Engineer: The target is a BlaI/MecI/CopY family transcriptional regulator from Alphaproteobacteria.

Target sequence: MQPPSPSEMAVLKTLWNEGALSAREVHARLGGPQDWSYSTTRTLISRMVEKGLVSRRDSHGLAVFAPALSKAAVLSGMVRRFSAQVFDLDAPLPASAFAGSPLLDDDDLAELETLLEQEGGEKEN

Starting nanobody, numbered sequentially along the chain: QLQLVESGGGLVQAGGSMRLSCAASRNIRRYVMGWHRQAPGKQRELVAKIDNRVPDYADSVKGRFTISRDNTKNTVYLQMNSLKVEDTAVYYCAASRLGSTRAYWGQGTQVTVSS

In silico complex, binder last:
Amino acid sequence: MQPPSPSEMAVLKTLWNEGALSAREVHARLGGPQDWSYSTTRTLISRMVEKGLVSRRDSHGLAVFAPALSKAAVLSGMVRRFSAQVFDLDAPLPASAFAGSPLLDDDDLAELETLLEQEGGEKEN
Amino acid sequence: QLQLVESGGGLVQAGGSMRLSCAASRNIRRYVMGWHRQAPGKQRELVAKIDNRVPDYADSVKGRFTISRDNTKNTVYLQMNSLKVEDTAVYYCAASRLGSTRAYWGQGTQVTVSS
């Protein structure tokens, strides 16, 4: 899985923090800081749904979008890629390498440790 | 670890109302909260879930049950109206991080609807 782009990560961070949002609500939070038109925001979200980063559901005629992956799940994929491609490690860096980060709470770290211990954990049983 | 404690269950007559509560040990703002139930001899099923704004309900309870949350009290509620004998079950509170498949579970509270 390729890591989310900076734009995709901005959307995911918004959704992790605030939960499910409509495209207009995402745009209200990101359009100014990112200097995006609403059309750009809609296109980005649509592509993220196609890539499996965001899920769409309809609630009373309104489409809302939620993250399809947890913060730990996204980070685990990035850590595995970084470990393999930059350091040529056979196993990923442990979650303890990220302890003390203000960006991850204890629940994030616990999930990350579980995901990193599961070699090929993305494969079905 | 996030801990969840359900309360408010008991015996109620069909057609009656009951409100369940679930107290969380920590802030629930970034969790999807939910209620599941398990009737005798049946698999546990989702009843209702709520993220920070949009509730979702099983078809069998739509229009009768309402889920809500109070993030300042770290509490989620299930208001159950027009109860039927078929609603008899152990009701479990659940919480999961956004996008995660892992969930924290409460111990459950018995709801019994008599005819």
């Amino acid at each position: 899985m390729q890591p989310p782009s900076p734009s995709e990560m901005a959307v995911l961070k918004t959704l992790w923090n605030e939960g499910a949002l409509s495209a207009r609500e995402v745009h209200a939070r990101l359009g100014g800081p990112q200097d995006w038109s609403y059309s750009t925001t809609r296109t980005l979200i649509s592509r993220m749904v196609e890539k499996g980063l965001v899920s769409r559901r309809d609630s009373h005629g309104l489409a809302v979008f939620a993250p399809a992956l947890s913060k730990a799940a996204v980070l685990s994929g990035m850590v595995r890629r970084f470990s393999a491609q930059v350091f040529d490690l056979d196993a990923p860096l442990p979650a303890s390498a990220f302890a003390g980060s203000p960006l991850l709470d204890d629940d994030d770290l616990a999930e990350l440790e579980t995901l990193l211990e599961q070699e090929g954990g993305e494969k079905e049983n | 670890q996030l801990q969840l404690v359900e309360s408010g269950g008991g015996l109620v007559q069909a057609g009656g109302s009951m409100r369940l509560s679930c107290a969380a040990s920590r802030n629930i703002r970034r969790y999807v909260m939910g209620w599941h139930r398990q009737a005798p001899g049946k698999q546990r099923e989702l009843v209702a879930k709520i993220d920070n704004r949009v509730p979702d309900y099983a078809d069998s309870v739509k229009g009768r049950f309402t889920i809500s949350r109070d993030n300042t009290k770290n509490t989620v509620y299930l208001q159950m109206n027009s109860l039927k004998v078929e609603d008899t079950a152990v009701y479990y509170c659940a919480a999961s991080r956004l996008g995660s498949t892992r969930a924290y579970w409460g111990q459950g509270t018995q709801v019994t609807v008599s005819s």

Analyst: Every structure here is modeled, and every binding outcome is a prediction drawn from the modeled interface rather than a measurement.

Engineer: The first trial is G99I, in the binder's CDR3. What happens?

Analyst: Predicted binding is reduced. Gly99 makes a backbone-to-backbone hydrogen bond with target Ser70, whereas the isoleucine variant cannot be placed reliably on the target. A branched side chain may obstruct that close approach of the two backbones.

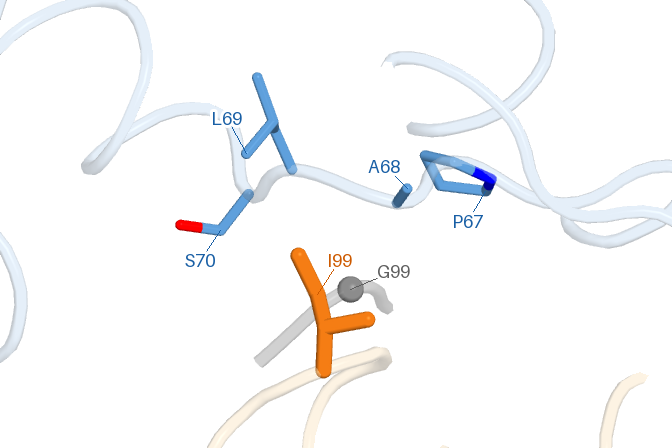
G99I beside target Pro67 to Ser70, with the old side chain gray, the new one orange and target residues blue. In every panel, a dashed line is a polar contact in that particular model; the description keeps to bonds found in a majority of the models.

Engineer: What about R102N, further along CDR3?

Analyst: Predicted binding is essentially unchanged, so the starting design remains the incumbent. Arg102 rests against target Glu111, which asparagine only grazes. That arginine contact seems to contribute little.

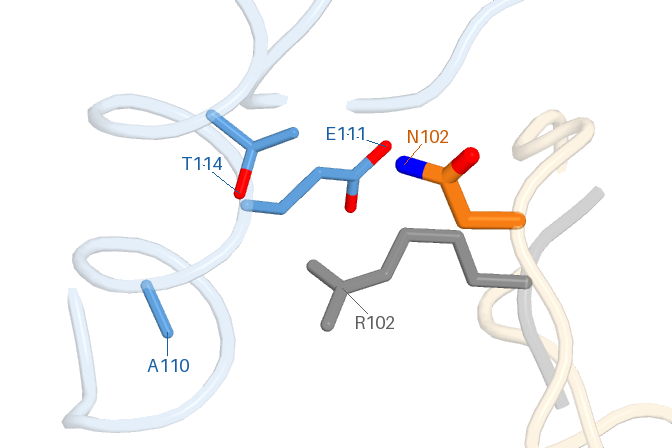
R102N with target Ala110, Glu111 and Thr114.

Engineer: How do D51M and N52S fare together in CDR2?

Analyst: The pair reduces predicted binding. Asp51 forms a salt bridge with target Arg57, while Asn52 hydrogen-bonds to the target backbone at Glu18 and Ala20 and lies against Gly19. The variant has no dependable binding arrangement. Disrupting those polar contacts is a plausible cause, but this trial cannot separate the two mutations.

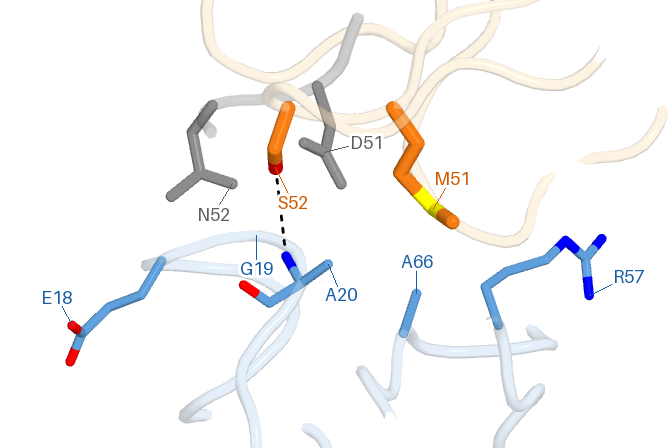
D51M and N52S with target Glu18, Gly19, Ala20 and Arg57.

Engineer: And R29I, in CDR1?

Analyst: It leaves predicted binding about the same and is not kept. Arg29 hydrogen-bonds to both the backbone and side chain of target Asn17. Isoleucine finds no lasting partner, and binder Leu98 also loses its contact with target Gly19. Those hydrogen bonds appear dispensable, perhaps because water can replace them.

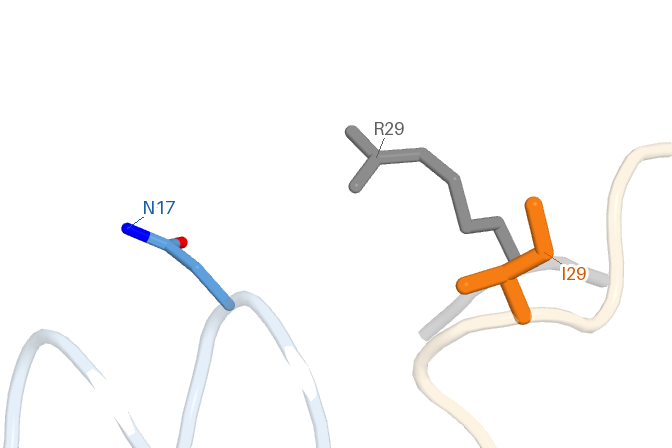
R29I with target Asn17.

Engineer: What does Y104K do at the end of CDR3?

Analyst: Predicted binding is improved, and this variant becomes the incumbent. Tyr104 hydrogen-bonds to target Asp107, while lysine hardly reaches it, so direct contacts do not explain the gain. One possibility is that a positive charge suits the target's acidic stretch from Asp105 to Asp108 even at a distance.

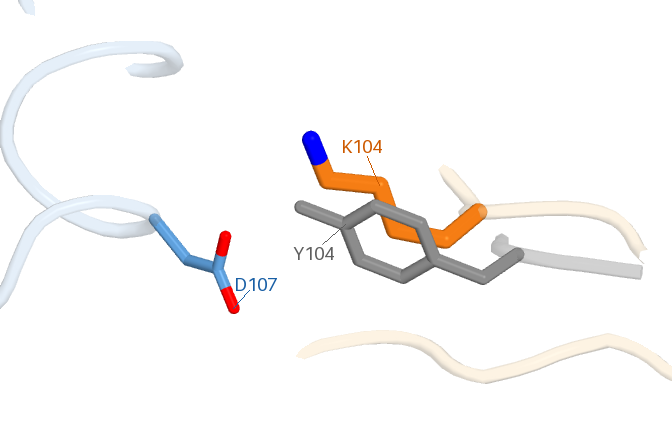
Y104K with target Asp107.

Engineer: With Lys104 in place, what comes of G99M in CDR3?

Analyst: Predicted binding is sharply reduced. Glycine holds its backbone hydrogen bond to target Ser70 in the incumbent, but methionine yields no trustworthy arrangement of the complex. Since methionine is flexible and unbranched, the problem probably goes beyond isoleucine's branching. The position may lack room, or need a backbone shape that glycine adopts most easily.

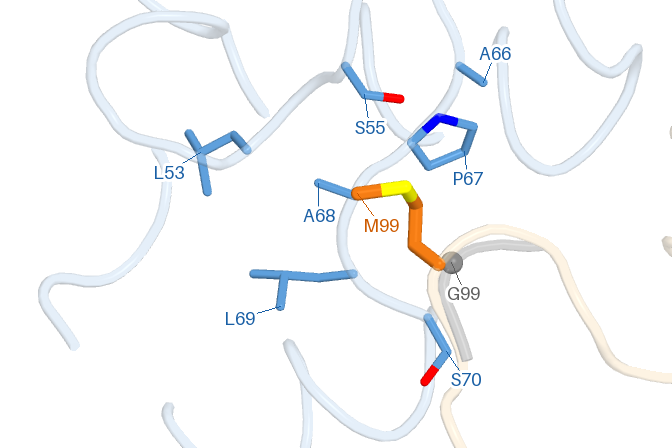
G99M laid onto the earlier design's pose, with target residues including Ala66 to Ser70.

Engineer: How does V54F in CDR2 compare with the incumbent?

Analyst: It improves predicted binding and is carried forward. Valine touches target Arg57 and Ser59. Phenylalanine spreads across target Ala20, Ser59, Leu62 and Val64, and its backbone hydrogen-bonds to Arg57. The larger ring likely covers a mostly nonpolar patch that valine cannot span.

Other contacts change too. Binder Asp51 trades its salt bridge with target Arg57 for packing against Ala20 and a hydrogen bond to that residue's backbone. Binder Arg97 gains contact with target Asp107, and binder Leu98 loses contact with target Pro67.

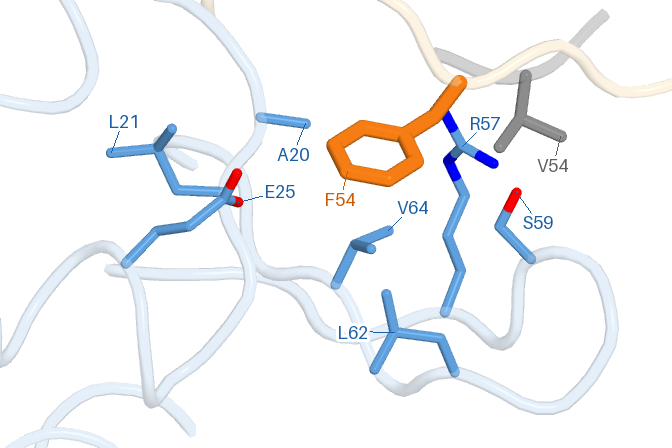
V54F with target Ala20, Arg57, Ser59, Leu62 and Val64.

Engineer: Suppose F54R in CDR2 comes with G99L in CDR3?

Analyst: Then predicted binding is greatly reduced, and the variant has no reliable placement. It replaces both the ring covering target Ala20, Leu62 and Val64 and the glycine bonded to target Ser70. The earlier mutations at position 99 suggest that leucine could be enough to cause the loss, so the effect of Arg54 remains unknown.

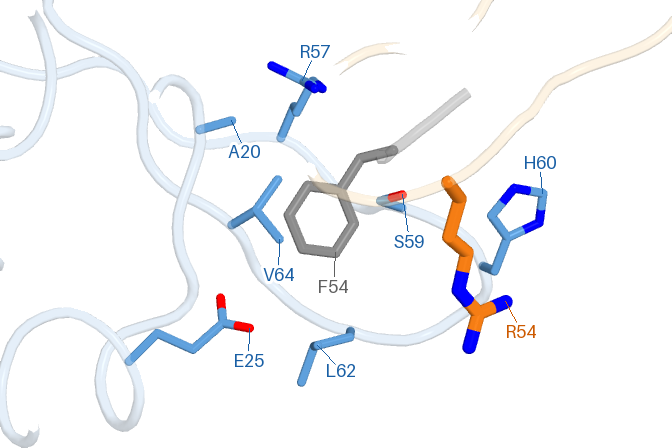
F54R with target Ala20, Glu25, Arg57, Leu62 and Val64.

Engineer: What is the result of L98P in CDR3?

Analyst: Predicted binding is improved, and Pro98 joins Phe54 and Lys104 in the incumbent. Leucine lies against target Trp16 and Gly19, while proline lies against Trp16 and Pro67. Binder Pro55 also gains a backbone hydrogen bond to target Arg57. The compact ring may fit this surface better, and its restricted backbone may steady the loop beside binder Gly99.

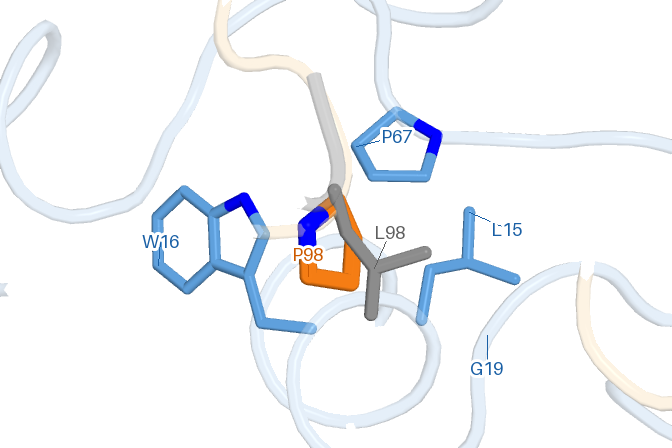
L98P with target Leu15, Trp16, Gly19 and Pro67.

Engineer: The next trial combines R97K and R102L, both in CDR3. How does it go?

Analyst: Together they improve predicted binding, and both are kept. Lys97 preserves arginine's salt bridges to target Asp105 and Asp108. Arg102, which by now touches target Thr114 and hydrogen-bonds to Gln118, gives way to a leucine resting on Glu111 and Thr114. Binder Gln1 gains a backbone hydrogen bond to target Asp106 as well. Leucine may suit the nonpolar parts of those helix side chains, but neither mutation can be credited alone.

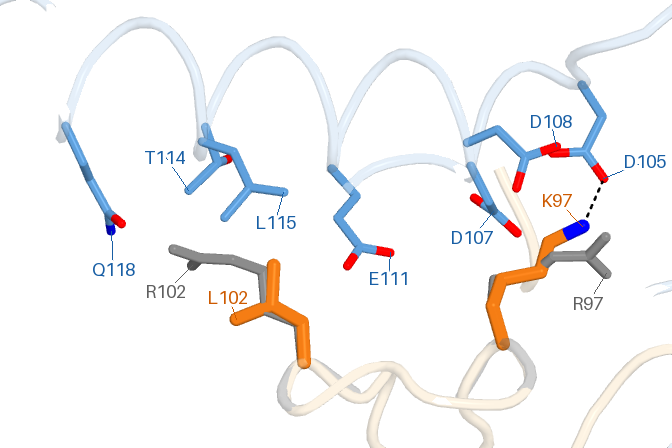
R97K and R102L with target Asp105, Asp108, Glu111, Thr114 and Gln118.

Engineer: Back in CDR2, what about N52V?

Analyst: Predicted binding is reduced. Valine keeps the contact with target Gly19, but its side chain cannot make asparagine's hydrogen bonds to the backbone of Glu18 and Ala20. Binder Arg30 also stops packing against target Asn17. This target loop appears to need a polar partner for its backbone.

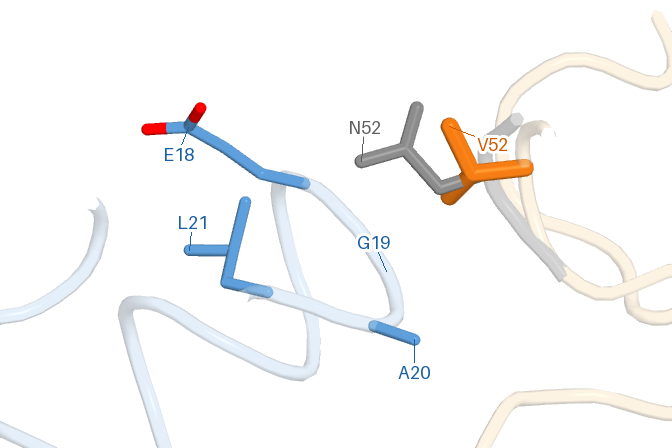
N52V with target Glu18 to Leu21.

Engineer: And R30K in CDR1?

Analyst: There is no appreciable change in predicted binding, so Arg30 stays. Both side chains hydrogen-bond to target Asn17 and lie against it, suggesting that either long, positive residue can serve.

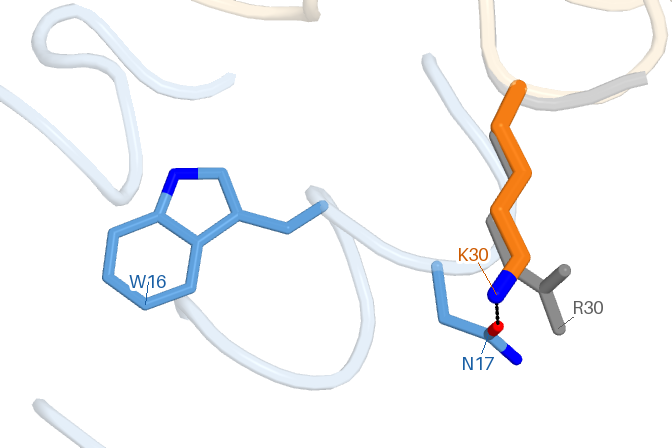
R30K with target Trp16 and Asn17.

Engineer: What follows from D51G in CDR2?

Analyst: That mutation reduces predicted binding. Asp51 sits against target Ala20 and hydrogen-bonds to its backbone. With glycine, the binder shifts, and position 51 only brushes target Asn17 and Glu18. Binder Arg30 leaves target Asn17 for Pro102, Leu103 and Asp105, and binder Gln1 loses its bond to target Asp106. Aspartate may therefore help set the binder's orientation.

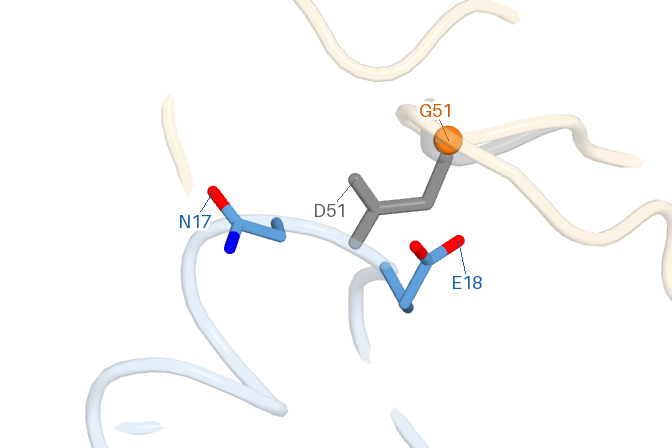
D51G with target Asn17 and Glu18, the old binder laid onto the new pose.

Engineer: How about D51T at the same position?

Analyst: Predicted binding is reduced here too. Threonine still touches target Ala20 but lacks the hydrogen bond to its backbone. Glycine and threonine share that loss, which suggests that the bond matters and that a hydroxyl group is no substitute here.

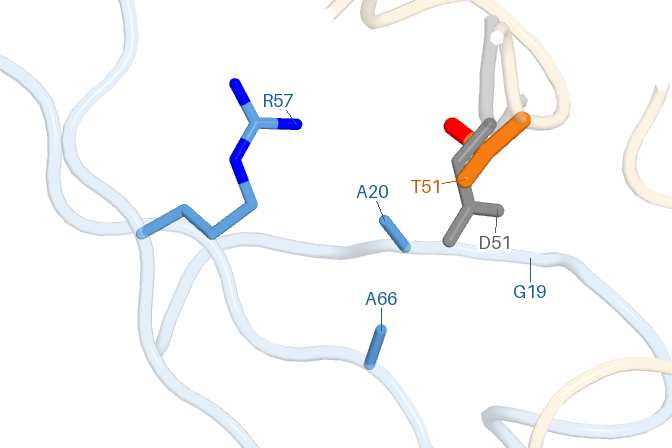
D51T with target Gly19, Ala20, Arg57 and Ala66.

Engineer: What happens with P98L, which restores the starting residue in CDR3?

Analyst: The reversal reduces predicted binding, so proline stays. Leucine keeps the contact with target Trp16 but exchanges Pro67 for Gly19. This mirrors L98P and shows that the predicted preference for proline persists alongside Lys97 and Leu102.

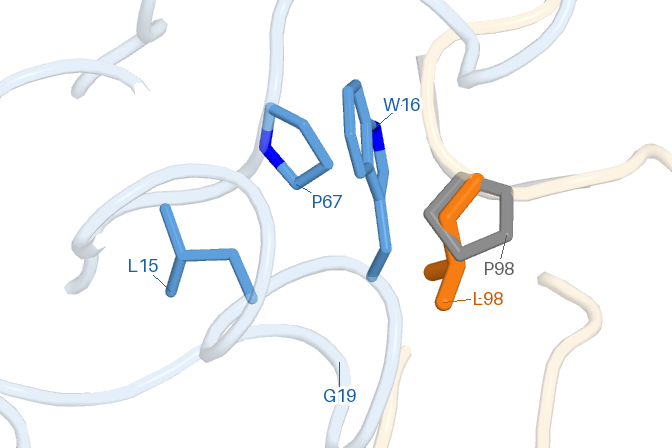
P98L with target Leu15, Trp16, Gly19 and Pro67.

Engineer: And S100R in the same loop?

Analyst: Predicted binding is reduced. Serine hydrogen-bonds to target Glu111, while arginine lies against it and forms a salt bridge. Elsewhere, however, binder Arg26 loses its salt bridge to target Asp107, Gly99 its backbone bond to target Ser70, and Leu102 its contact with target Glu111. Accommodating the longer side chain seems to cost more than the new charge pair returns.

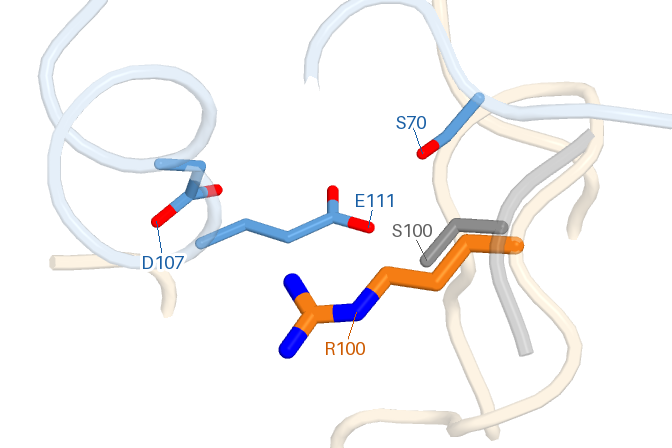
S100R with target Ser70, Asp107 and Glu111.

Engineer: Which design is best overall?

Analyst: The incumbent carrying V54F, R97K, L98P, R102L and Y104K. Its predicted binding is greatly improved over the start, and its interface is modeled with confidence.

Final sequence: QLQLVESGGGLVQAGGSMRLSCAASRNIRRYVMGWHRQAPGKQRELVAKIDNRFPDYADSVKGRFTISRDNTKNTVYLQMNSLKVEDTAVYYCAASKPGSTLAKWGQGTQVTVSS

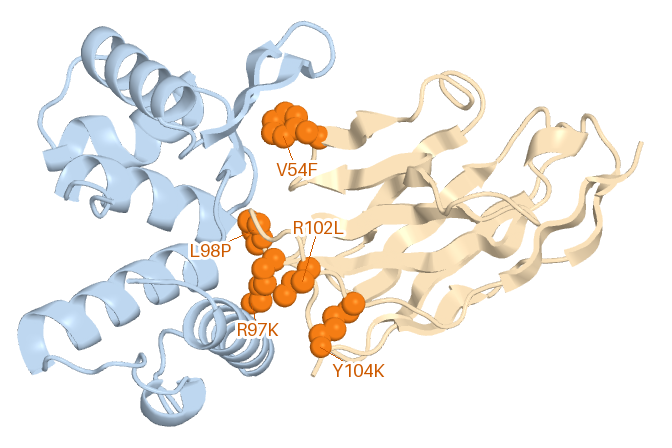
The whole final complex, with the target pale blue, the binder pale orange and side chains that differ from the start as orange spheres.

Engineer: What does this target want from a binder?

Analyst: In CDR2, the predictions favor Asp51 and Asn52 for hydrogen bonds to the target backbone at Glu18 and Ala20, and an aromatic Phe54 over target Ala20, Leu62 and Val64. In CDR3, they favor a compact Pro98 against target Trp16 and Pro67, Gly99 beside target Ser70, and a small, polar Ser100 at target Glu111.

Positive residues appear to suit the target's acidic stretch, with Lys104 nearby and Lys97 bridging to target Asp105 and Asp108, although Lys97 and the nonpolar Leu102 are supported only as a pair. Binder Arg26 and Arg53 also form salt bridges, but no trial tests them. Position 29 tolerates isoleucine, and position 30 lysine.

The predictions argue against bulky residues at position 99, removing the hydrogen bonds at 51 or 52, and adding a salt bridge at 100 at the expense of the contacts around it.